The target is a bacterial ComF family protein.

Target sequence: MATPAGPVAERMFAAIRQEWADLFPDGCRPVIVPVPILPRKYFRRGFNLPALVGGRLARLAGWPFDPLLLLRTRERLPQAALPLSLREGNVRGAFAVSPGRGIPPEILLLDDVYTSGATAAECARTLKRAGAEHIVILTVSRAVP

Starting minibinder sequence: MTKEELEKLLKELEEAYAKALESPAFKSMSDGEKETIILLYDQIRGVLKFFIEENMSSEDSVKTVREFIEFLKKVAAMQ

Predicted structure:
Amino acid sequence: MATPAGPVAERMFAAIRQEWADLFPDGCRPVIVPVPILPRKYFRRGFNLPALVGGRLARLAGWPFDPLLLLRTRERLPQAALPLSLREGNVRGAFAVSPGRGIPPEILLLDDVYTSGATAAECARTLKRAGAEHIVILTVSRAVP
Amino acid sequence: MTKEELEKLLKELEEAYAKALESPAFKSMSDGEKETIILLYDQIRGVLKFFIEENMSSEDSVKTVREFIEFLKKVAAMQ
Repeated sequence: MATPAGPVAERMFAAIRQEWADLFPDGCRPVIVPVPILPRKYFRRGFNLPALVGGRLARLAGWPFDPLLLLRTRERLPQAALPLSLREGNVRGAFAVSPGRGIPPEILLLDDVYTSGATAAECARTLKRAGAEHIVILTVSRAVP
Repeated sequence: MTKEELEKLLKELEEAYAKALESPAFKSMSDGEKETIILLYDQIRGVLKFFIEENMSSEDSVKTVREFIEFLKKVAAMQ
């Protein structure tokens, strides 16, 4: 398992630069958002590859990285215990936007090859409902050399 | 934030979580509410460990970590 996040991020950044005008408007600095990680049993190496790749990509591109913009949820938490900002969200499906965030208009959503496209689509719908305007979904490959 | 500050924050998160799970308030929550807390803890702890390992952070993400810690402390104090 020698797929370090650095080389994957470099390949992804190079591909994005070649296709930039087709993905985002000129001068755009999309916020990089990884799909929230799955339970520990899913990660054999104990880390979230989209988060690792996303953080490295953000450094290469000079773009913001927000790995907690999206939160994985199952049910609305008791309102009496919540900070006010968490109470403002209406949880739909398995995801919610972190409270108190301004929603960035341009988002690069990074998905893992192990998740279905349905997960990324639900994340994208959550972000759209919160006010995002343009979302590009990229899947991080776990290629074995 | 410094790596030392992030490590202190990680310990604070872990301690708040342990106390919250032992509390009567947590034990009385629905299965869905308990699962949401467990999922949030796993996600937030993972990101914090990632920040420590990569020597990075973001103000918005750290704010989310602190808000979750405060929530856990409130759960622990209810009852």

All structures and changes in binding described here are computed predictions, and none has been measured in the laboratory.

## Trial 1: Ser61Met

Binder Ser61, in helix 4, hydrogen-bonds to target Asp66 and rests against Leu68. If Ser61Met is applied, predicted binding goes down, and the starting design remains the current lead. Methionine loses the hydrogen bond and only grazes target Leu68 and Arg101, suggesting that a long side chain fits poorly here.

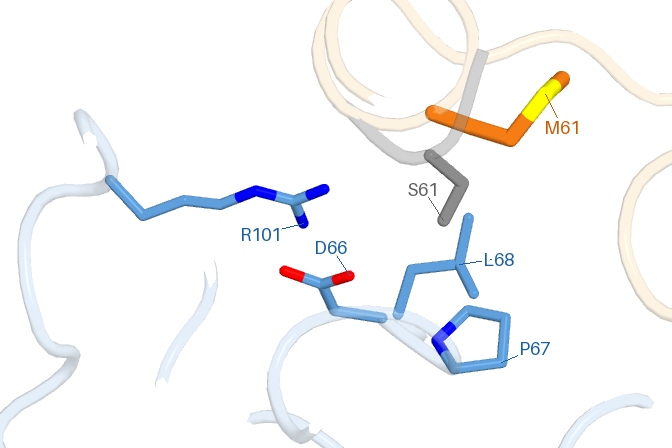
Ser61Met is shown with the old side chain in gray, the new one in orange, and target Asp66, Pro67, Leu68 and Arg101 in blue. Each close-up shows one of several predicted models, with close polar atoms joined by dashes; the text counts only contacts that most of the models share.

## Trial 2: Glu33Asp/Thr36Ile/Glu54Lys

In binder helix 3, Glu33 lies by target Glu75 and Pro78, Thr36 hydrogen-bonds to the target backbone at Arg74 and Glu75, and Glu54 forms a salt bridge with target Arg56. With Glu33Asp/Thr36Ile/Glu54Lys, computed binding comes out far weaker than for the current lead. Isoleucine touches target Arg74 and Pro78 but lacks threonine's hydrogen bonds, and lysine cannot pair with arginine. Either loss could contribute.

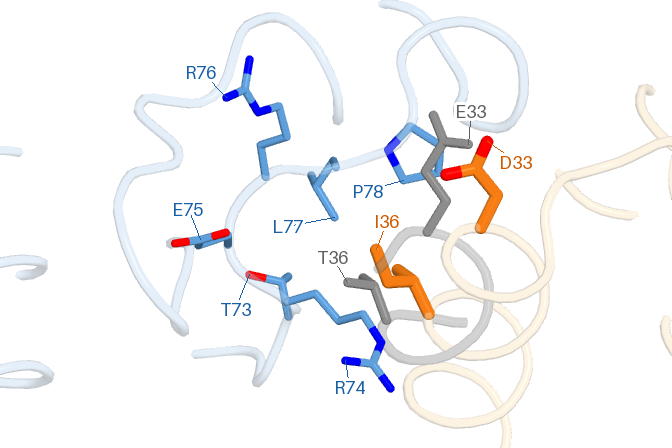
Thr36Ile and Glu33Asp are shown beside the target loop from Thr73 to Pro78.

## Trial 3: Glu33Lys

Binder Glu33 touches target Pro78 and sits near the like charge of Glu75. Glu33Lys is predicted to leave the binder holding the target more tightly, and it is carried forward. Lysine forms a salt bridge with target Glu75 and lies against Leu77. Turning repulsion into attraction probably explains the gain, which comes even though binder Ser61 loses its hydrogen bond.

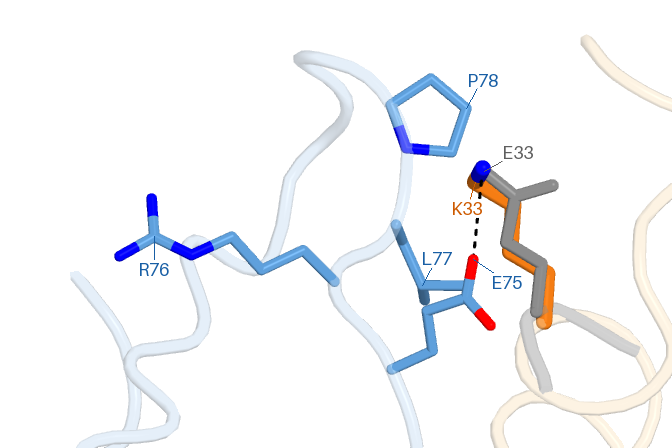
Glu33Lys is shown with target Glu75, Arg76, Leu77 and Pro78.

## Trial 4: Lys33Glu/Leu39Tyr/Glu54Asp

Binder Lys33 and Glu54 pair with target Glu75 and Arg56, respectively, while binder Leu39 touches target Arg74. In the model, Lys33Glu/Leu39Tyr/Glu54Asp lowers the binder's affinity, and the changes are dropped. The tyrosine hydrogen-bonds to target Arg74, and the aspartate keeps the salt bridge but no longer reaches target Leu52. Renewed repulsion from target Glu75 is a likely cause, given trial 3.

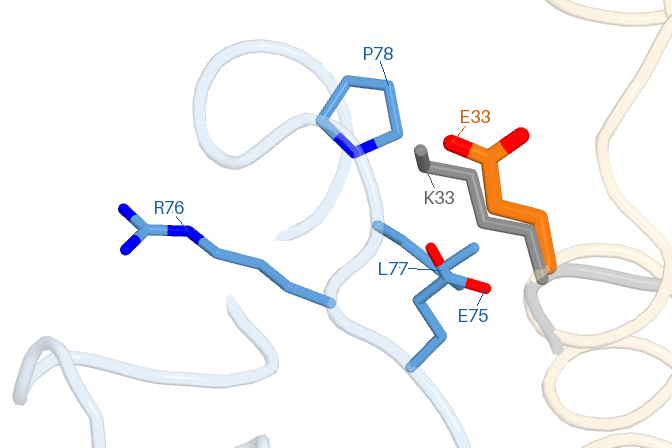
Lys33Glu is shown beside target residues Glu75 to Pro78.

## Trial 5: Ser61Trp

In the current lead, binder Ser61 lightly brushes target Asp66, Pro67, Leu68 and Arg101. With Ser61Trp, the binder's predicted hold loosens sharply, so serine stays. The complex cannot be modelled reliably, which leaves no contacts to interpret. As with methionine, the side chain is probably too large for a position so near the target loop.

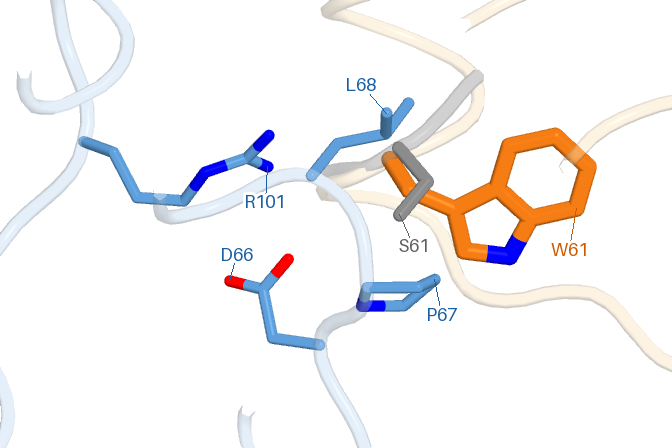
Ser61Trp is shown with target Asp66, Pro67, Leu68 and Arg101.

## Trial 6: Glu67Tyr

Binder Glu67, in helix 4, makes only glancing contact with target Pro99. If Glu67Tyr is applied, predicted binding stays about flat, and the change is not kept. Tyrosine merely skims target Pro83 and Pro99, so its ring apparently buries too little surface to matter.

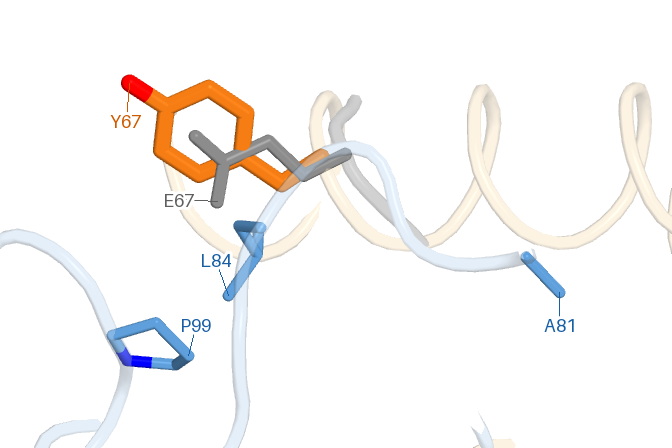
Glu67Tyr is shown with target Ala81, Leu84 and Pro99.

## Trial 7: Leu39His/Phe50Trp/Glu67Lys

Binder Leu39 touches target Arg74, binder Phe50 sits on target Ala51, Leu52 and Phe65, and binder Glu67 grazes target Pro99. With Leu39His/Phe50Trp/Glu67Lys, modelled binding comes out weaker than for the current lead. Histidine hydrogen-bonds to target Glu75, tryptophan shifts from target Ala51 toward Gly55, and lysine meets target Pro99. Binder Lys33 loses its salt bridge. That loss or the bulkier ring may be responsible, but the effects are not separated.

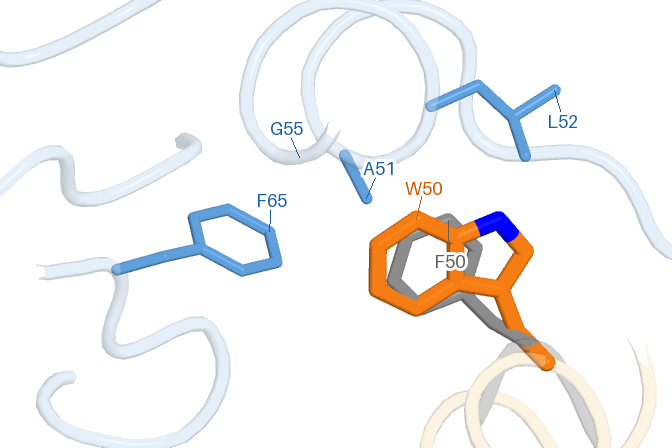
Phe50Trp is shown with target Ala51, Leu52, Gly55 and Phe65.

## Trial 8: Gln43Ile

Binder Gln43, midway along helix 3, nestles among target Pro36, Leu68 and Leu71 and hydrogen-bonds to the backbone of Leu70 and Arg72. Gln43Ile is expected to leave the binder attached far less tightly, and glutamine is retained. No dependable bound arrangement emerges. Glutamine's amide probably anchors the helix to the target strand, a role that a branched, nonpolar side chain cannot fill.

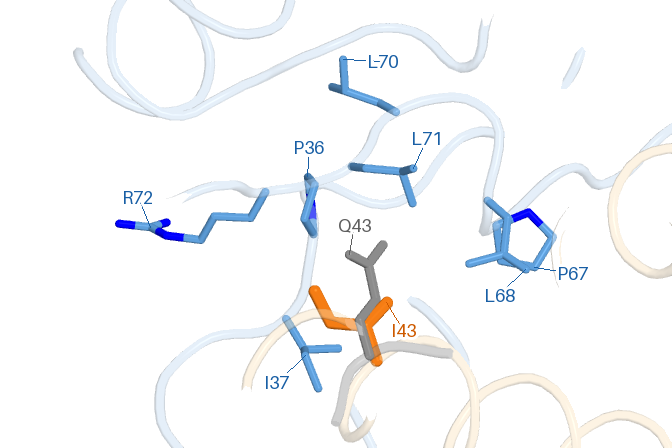
Gln43Ile is shown with target residues including Pro36, Leu68, Leu70, Leu71 and Arg72.

## Trial 9: Phe71Leu

Binder Phe71, in helix 4, leans on target Leu77 and Pro78. Phe71Leu makes the predicted affinity neither appreciably higher nor lower, and the current lead stands. Leucine has no persistent contact with the target, which suggests that the ring's packing contributes little.

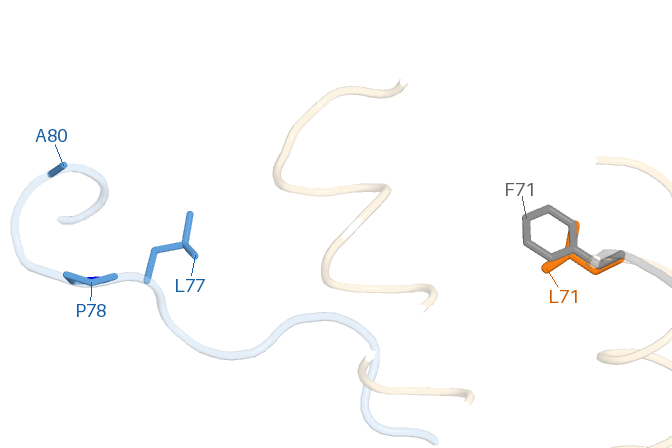
Phe71Leu is shown with target Leu77, Pro78 and Ala80.

## Trial 10: Gly32Glu/Phe50Met/Asp60Asn

Binder Gly32 skims target Arg74 and Glu75, and binder Phe50 covers target Ala51, Leu52 and Phe65. Binder Asp60 contacts target Arg101 but lies near the like-charged Asp66. With Gly32Glu/Phe50Met/Asp60Asn, the computed hold tightens, and this design becomes the current lead.

Glutamate finds no stable partner, methionine covers the same hydrophobic patch, and asparagine keeps a backbone hydrogen bond to target Arg101. Relief of repulsion from target Asp66 or a better fit by the flexible methionine could explain the gain, though neither is isolated. The salt bridge from binder Lys33 is absent in this model.

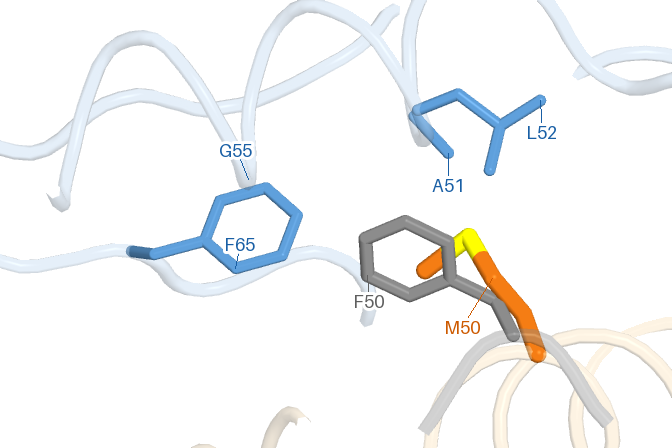
Phe50Met is shown with target Ala51, Leu52, Gly55 and Phe65.

## Trial 11: Asp42Leu/Ile44Met/Ser61Ala

Binder Asp42 and Ile44 touch target Pro39 and Leu68, respectively, and binder Ser61 now hydrogen-bonds to target Asp66 and the Leu68 backbone. If Asp42Leu/Ile44Met/Ser61Ala is applied, predicted binding stays roughly level, and the changes are set aside. Leucine and methionine keep their predecessors' partners, while alanine fits against target Pro67 and Leu68 without hydrogen bonds. Small size seems more important there than the hydroxyl.

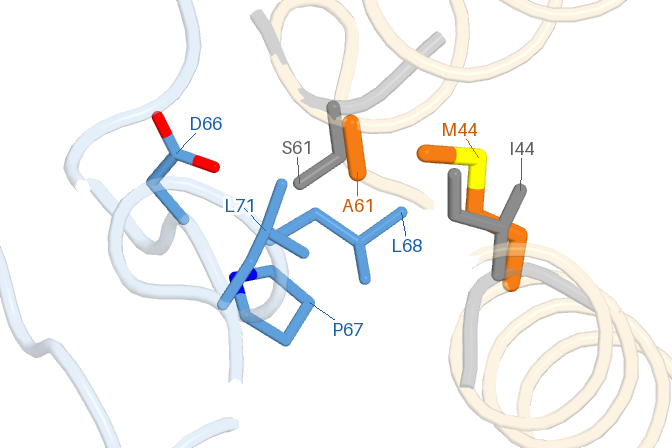
Ser61Ala and Ile44Met are shown with target Asp66, Pro67, Leu68 and Leu71.

## Trial 12: Val47Ala/Met50Phe/Ser61Val

Binder Val47 and Ser61 both lie against target Pro67 and Leu68, and binder Met50 covers target Ala51, Leu52 and Phe65. With Val47Ala/Met50Phe/Ser61Val, computed binding comes out far weaker than for the current lead. Alanine keeps both partners but offers less surface, and phenylalanine leaves target Ala51 for Phe47 and Gly55. The new valine touches only target Pro67. Poorer packing around target Pro67 and Leu68 is plausible, although any of the changes may contribute.

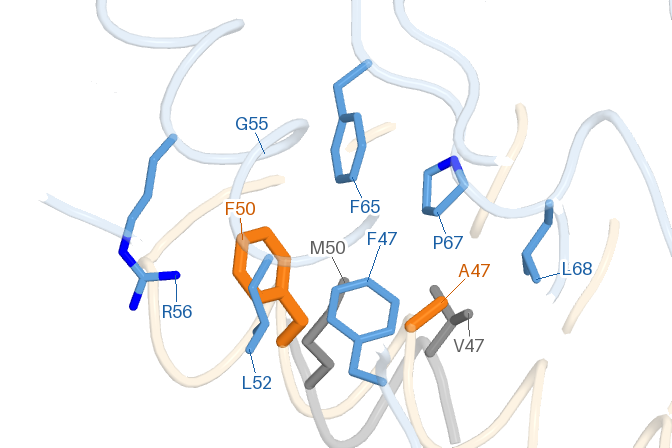
Met50Phe and Val47Ala are shown with target residues including Phe47, Leu52, Phe65, Pro67 and Leu68.

## Trial 13: Leu39Asp/Leu40Gln/Ser61Ala

Binder Leu39 lies along target Leu38, Arg72, Thr73 and Arg74, and binder Leu40 touches target Leu71. Binder Ser61 hydrogen-bonds to target Asp66 and Leu68. Leu39Asp/Leu40Gln/Ser61Ala is predicted to leave the binder more tightly bound, and all three changes are carried forward.

Aspartate forms a salt bridge with target Arg74, and glutamine hydrogen-bonds to the target Arg72 backbone while still touching Leu71. Alanine sits on target Pro67 and Leu68, as in trial 11. The new polar contacts offer the likeliest explanation, since this stretch presents positive charges and backbone groups that leucine cannot satisfy, but no change is tested alone.

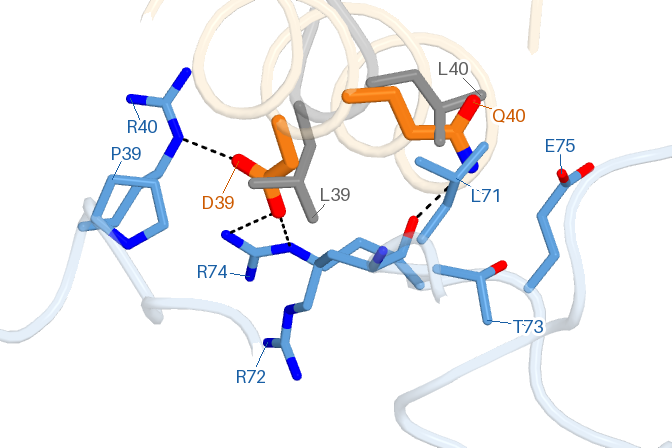
Leu39Asp and Leu40Gln are shown with target residues including Leu71, Arg72, Thr73 and Arg74.

## Trial 14: Thr64Tyr

Binder Thr64, in helix 4, touches target Leu68 and hydrogen-bonds to Arg101. In the model, Thr64Tyr reduces affinity, so threonine is kept. Tyrosine spreads across target Leu68, Leu71, Ser98, Pro99 and Arg101 but loses the hydrogen bond, and binder Thr36 loses its bond to the target Arg74 backbone. The ring may displace the binder enough to outweigh the added packing.

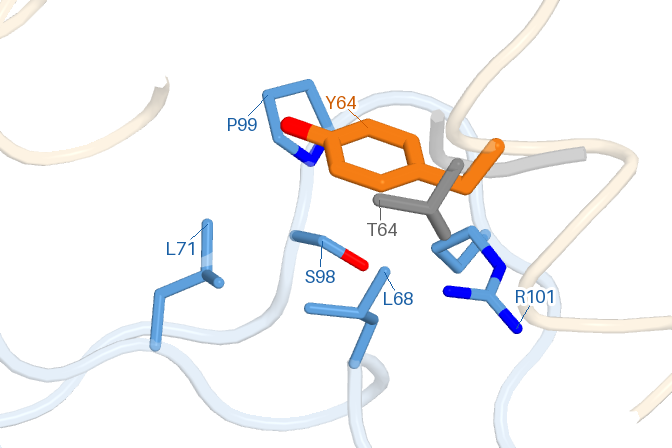
Thr64Tyr is shown with target Leu68, Leu71, Ser98, Pro99 and Arg101.

## Trial 15: Glu35Asp/Asp39Tyr/Gln43Met

Binder Glu35 and Asp39 both meet target Arg74, the latter through a salt bridge, and binder Gln43 bonds to the target backbone at Leu70 and Arg72. With Glu35Asp/Asp39Tyr/Gln43Met, the predicted hold loosens greatly, and the current lead stands. The new aspartate makes no lasting contact, tyrosine touches target Arg72 without the salt bridge, and methionine meets target Pro36 and Leu71 without hydrogen bonds. Binder Gln40 also loses its bond. Loss of this polar network is the probable cause, consistent with trial 8.

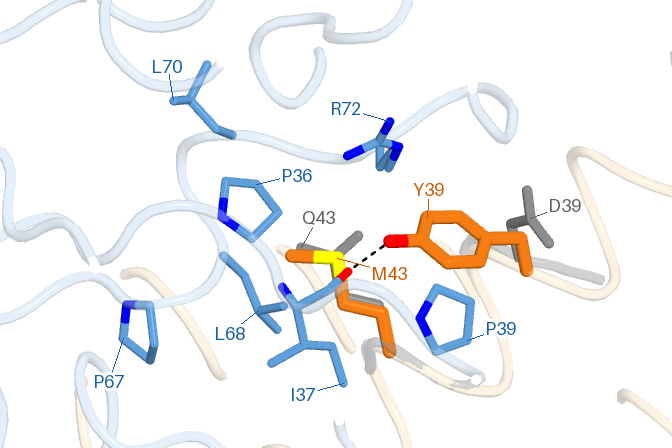
Gln43Met and Asp39Tyr are shown with target residues including Pro36, Leu68, Leu70 and Arg72.

## Trial 16: Ile38Met

Binder Ile38, in helix 3, has no consistent contact with the target. If Ile38Met is applied, computed binding stays essentially flat, and isoleucine remains. Methionine finds no partner either, presumably because this position lies outside the binding face.

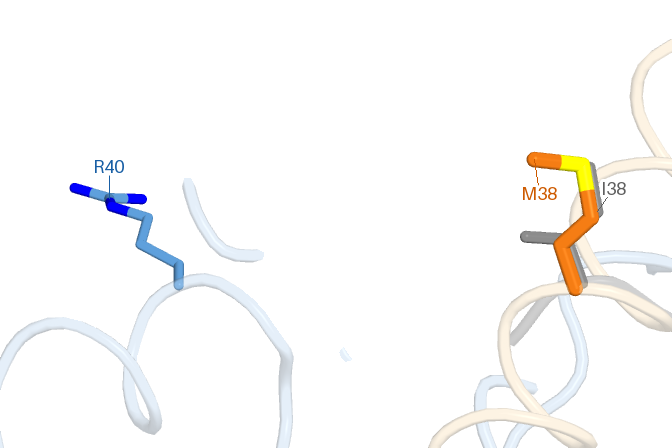
Ile38Met is shown with target Arg40.

## Trial 17: Glu35Ile

Binder Glu35 rests against target Arg74. With Glu35Ile, predicted binding comes out about equal to that of the current lead, which is retained. Isoleucine touches the same arginine, suggesting that a negative charge is dispensable here, perhaps because binder Asp39 already supplies one.

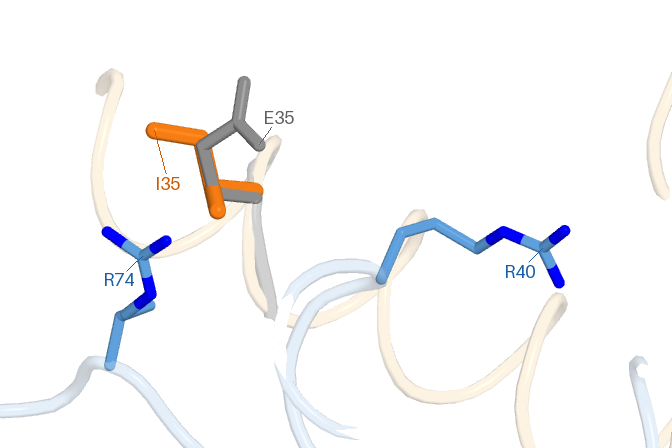
Glu35Ile is shown with target Arg40 and Arg74.

## Trial 18: Glu54Asp/Ala61Met/Lys63Met

Binder Glu54 touches target Leu52 and pairs with Arg56, binder Ala61 sits on target Pro67 and Leu68, and binder Lys63 grazes target Arg101. Glu54Asp/Ala61Met/Lys63Met is expected to leave the binder less tightly bound, and it is not adopted. Each new residue keeps those partners, but binder Met50 slips off target Ala51 and Phe65 toward Asn48. Bulk at binder position 61 may shift the interface, in keeping with trial 1, though the other changes cannot be excluded.

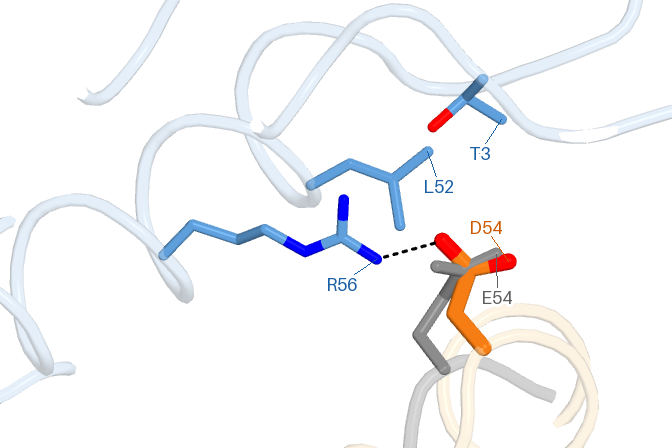
Glu54Asp is shown with target Thr3, Leu52 and Arg56.

## The final design and the target's preferences

The best design comes from trial 13 and carries Gly32Glu/Glu33Lys/Leu39Asp/Leu40Gln/Phe50Met/Asp60Asn/Ser61Ala. It is predicted to bind far better than the starting design, and its interface is modelled with confidence.

Final sequence: MTKEELEKLLKELEEAYAKALESPAFKSMSDEKKETIIDQYDQIRGVLKMFIEENMSSENAVKTVREFIEFLKKVAAMQ

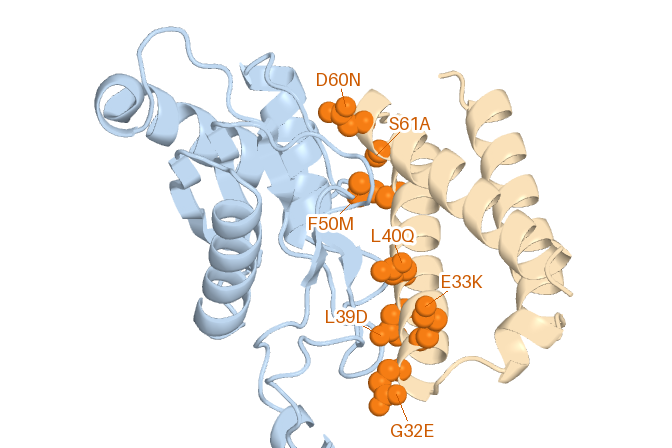
The final complex is shown with the target in pale blue, the binder in pale orange, and side chains that differ from the start as orange spheres.

The predictions favor a binder whose helix 3 offers hydrogen-bonding side chains to the target backbone from Leu70 to Arg74. Binder Gln43 has the clearest support, with Thr36 and Gln40 extending the network. Complementary charges flank it: binder Lys33 pairs with target Glu75, binder Asp39 with target Arg74, and binder Glu54 with target Arg56, although only the first is tested in isolation. A neutral residue at binder position 60 may also help near target Asp66.

Nonpolar contacts are best made by side chains of modest size. Binder Ile44, Val47 and Thr64 gather around target Leu68, with the threonine also bonding to target Arg101, while binder Met50 covers target Ala51, Leu52 and Phe65. Binder position 61 favors serine or alanine, whereas the single changes at positions 35, 38, 67 and 71 make little predicted difference. On the binder, the predictions argue against bulk at positions 61 and 64, a negative charge at position 33, and a nonpolar replacement for Gln43.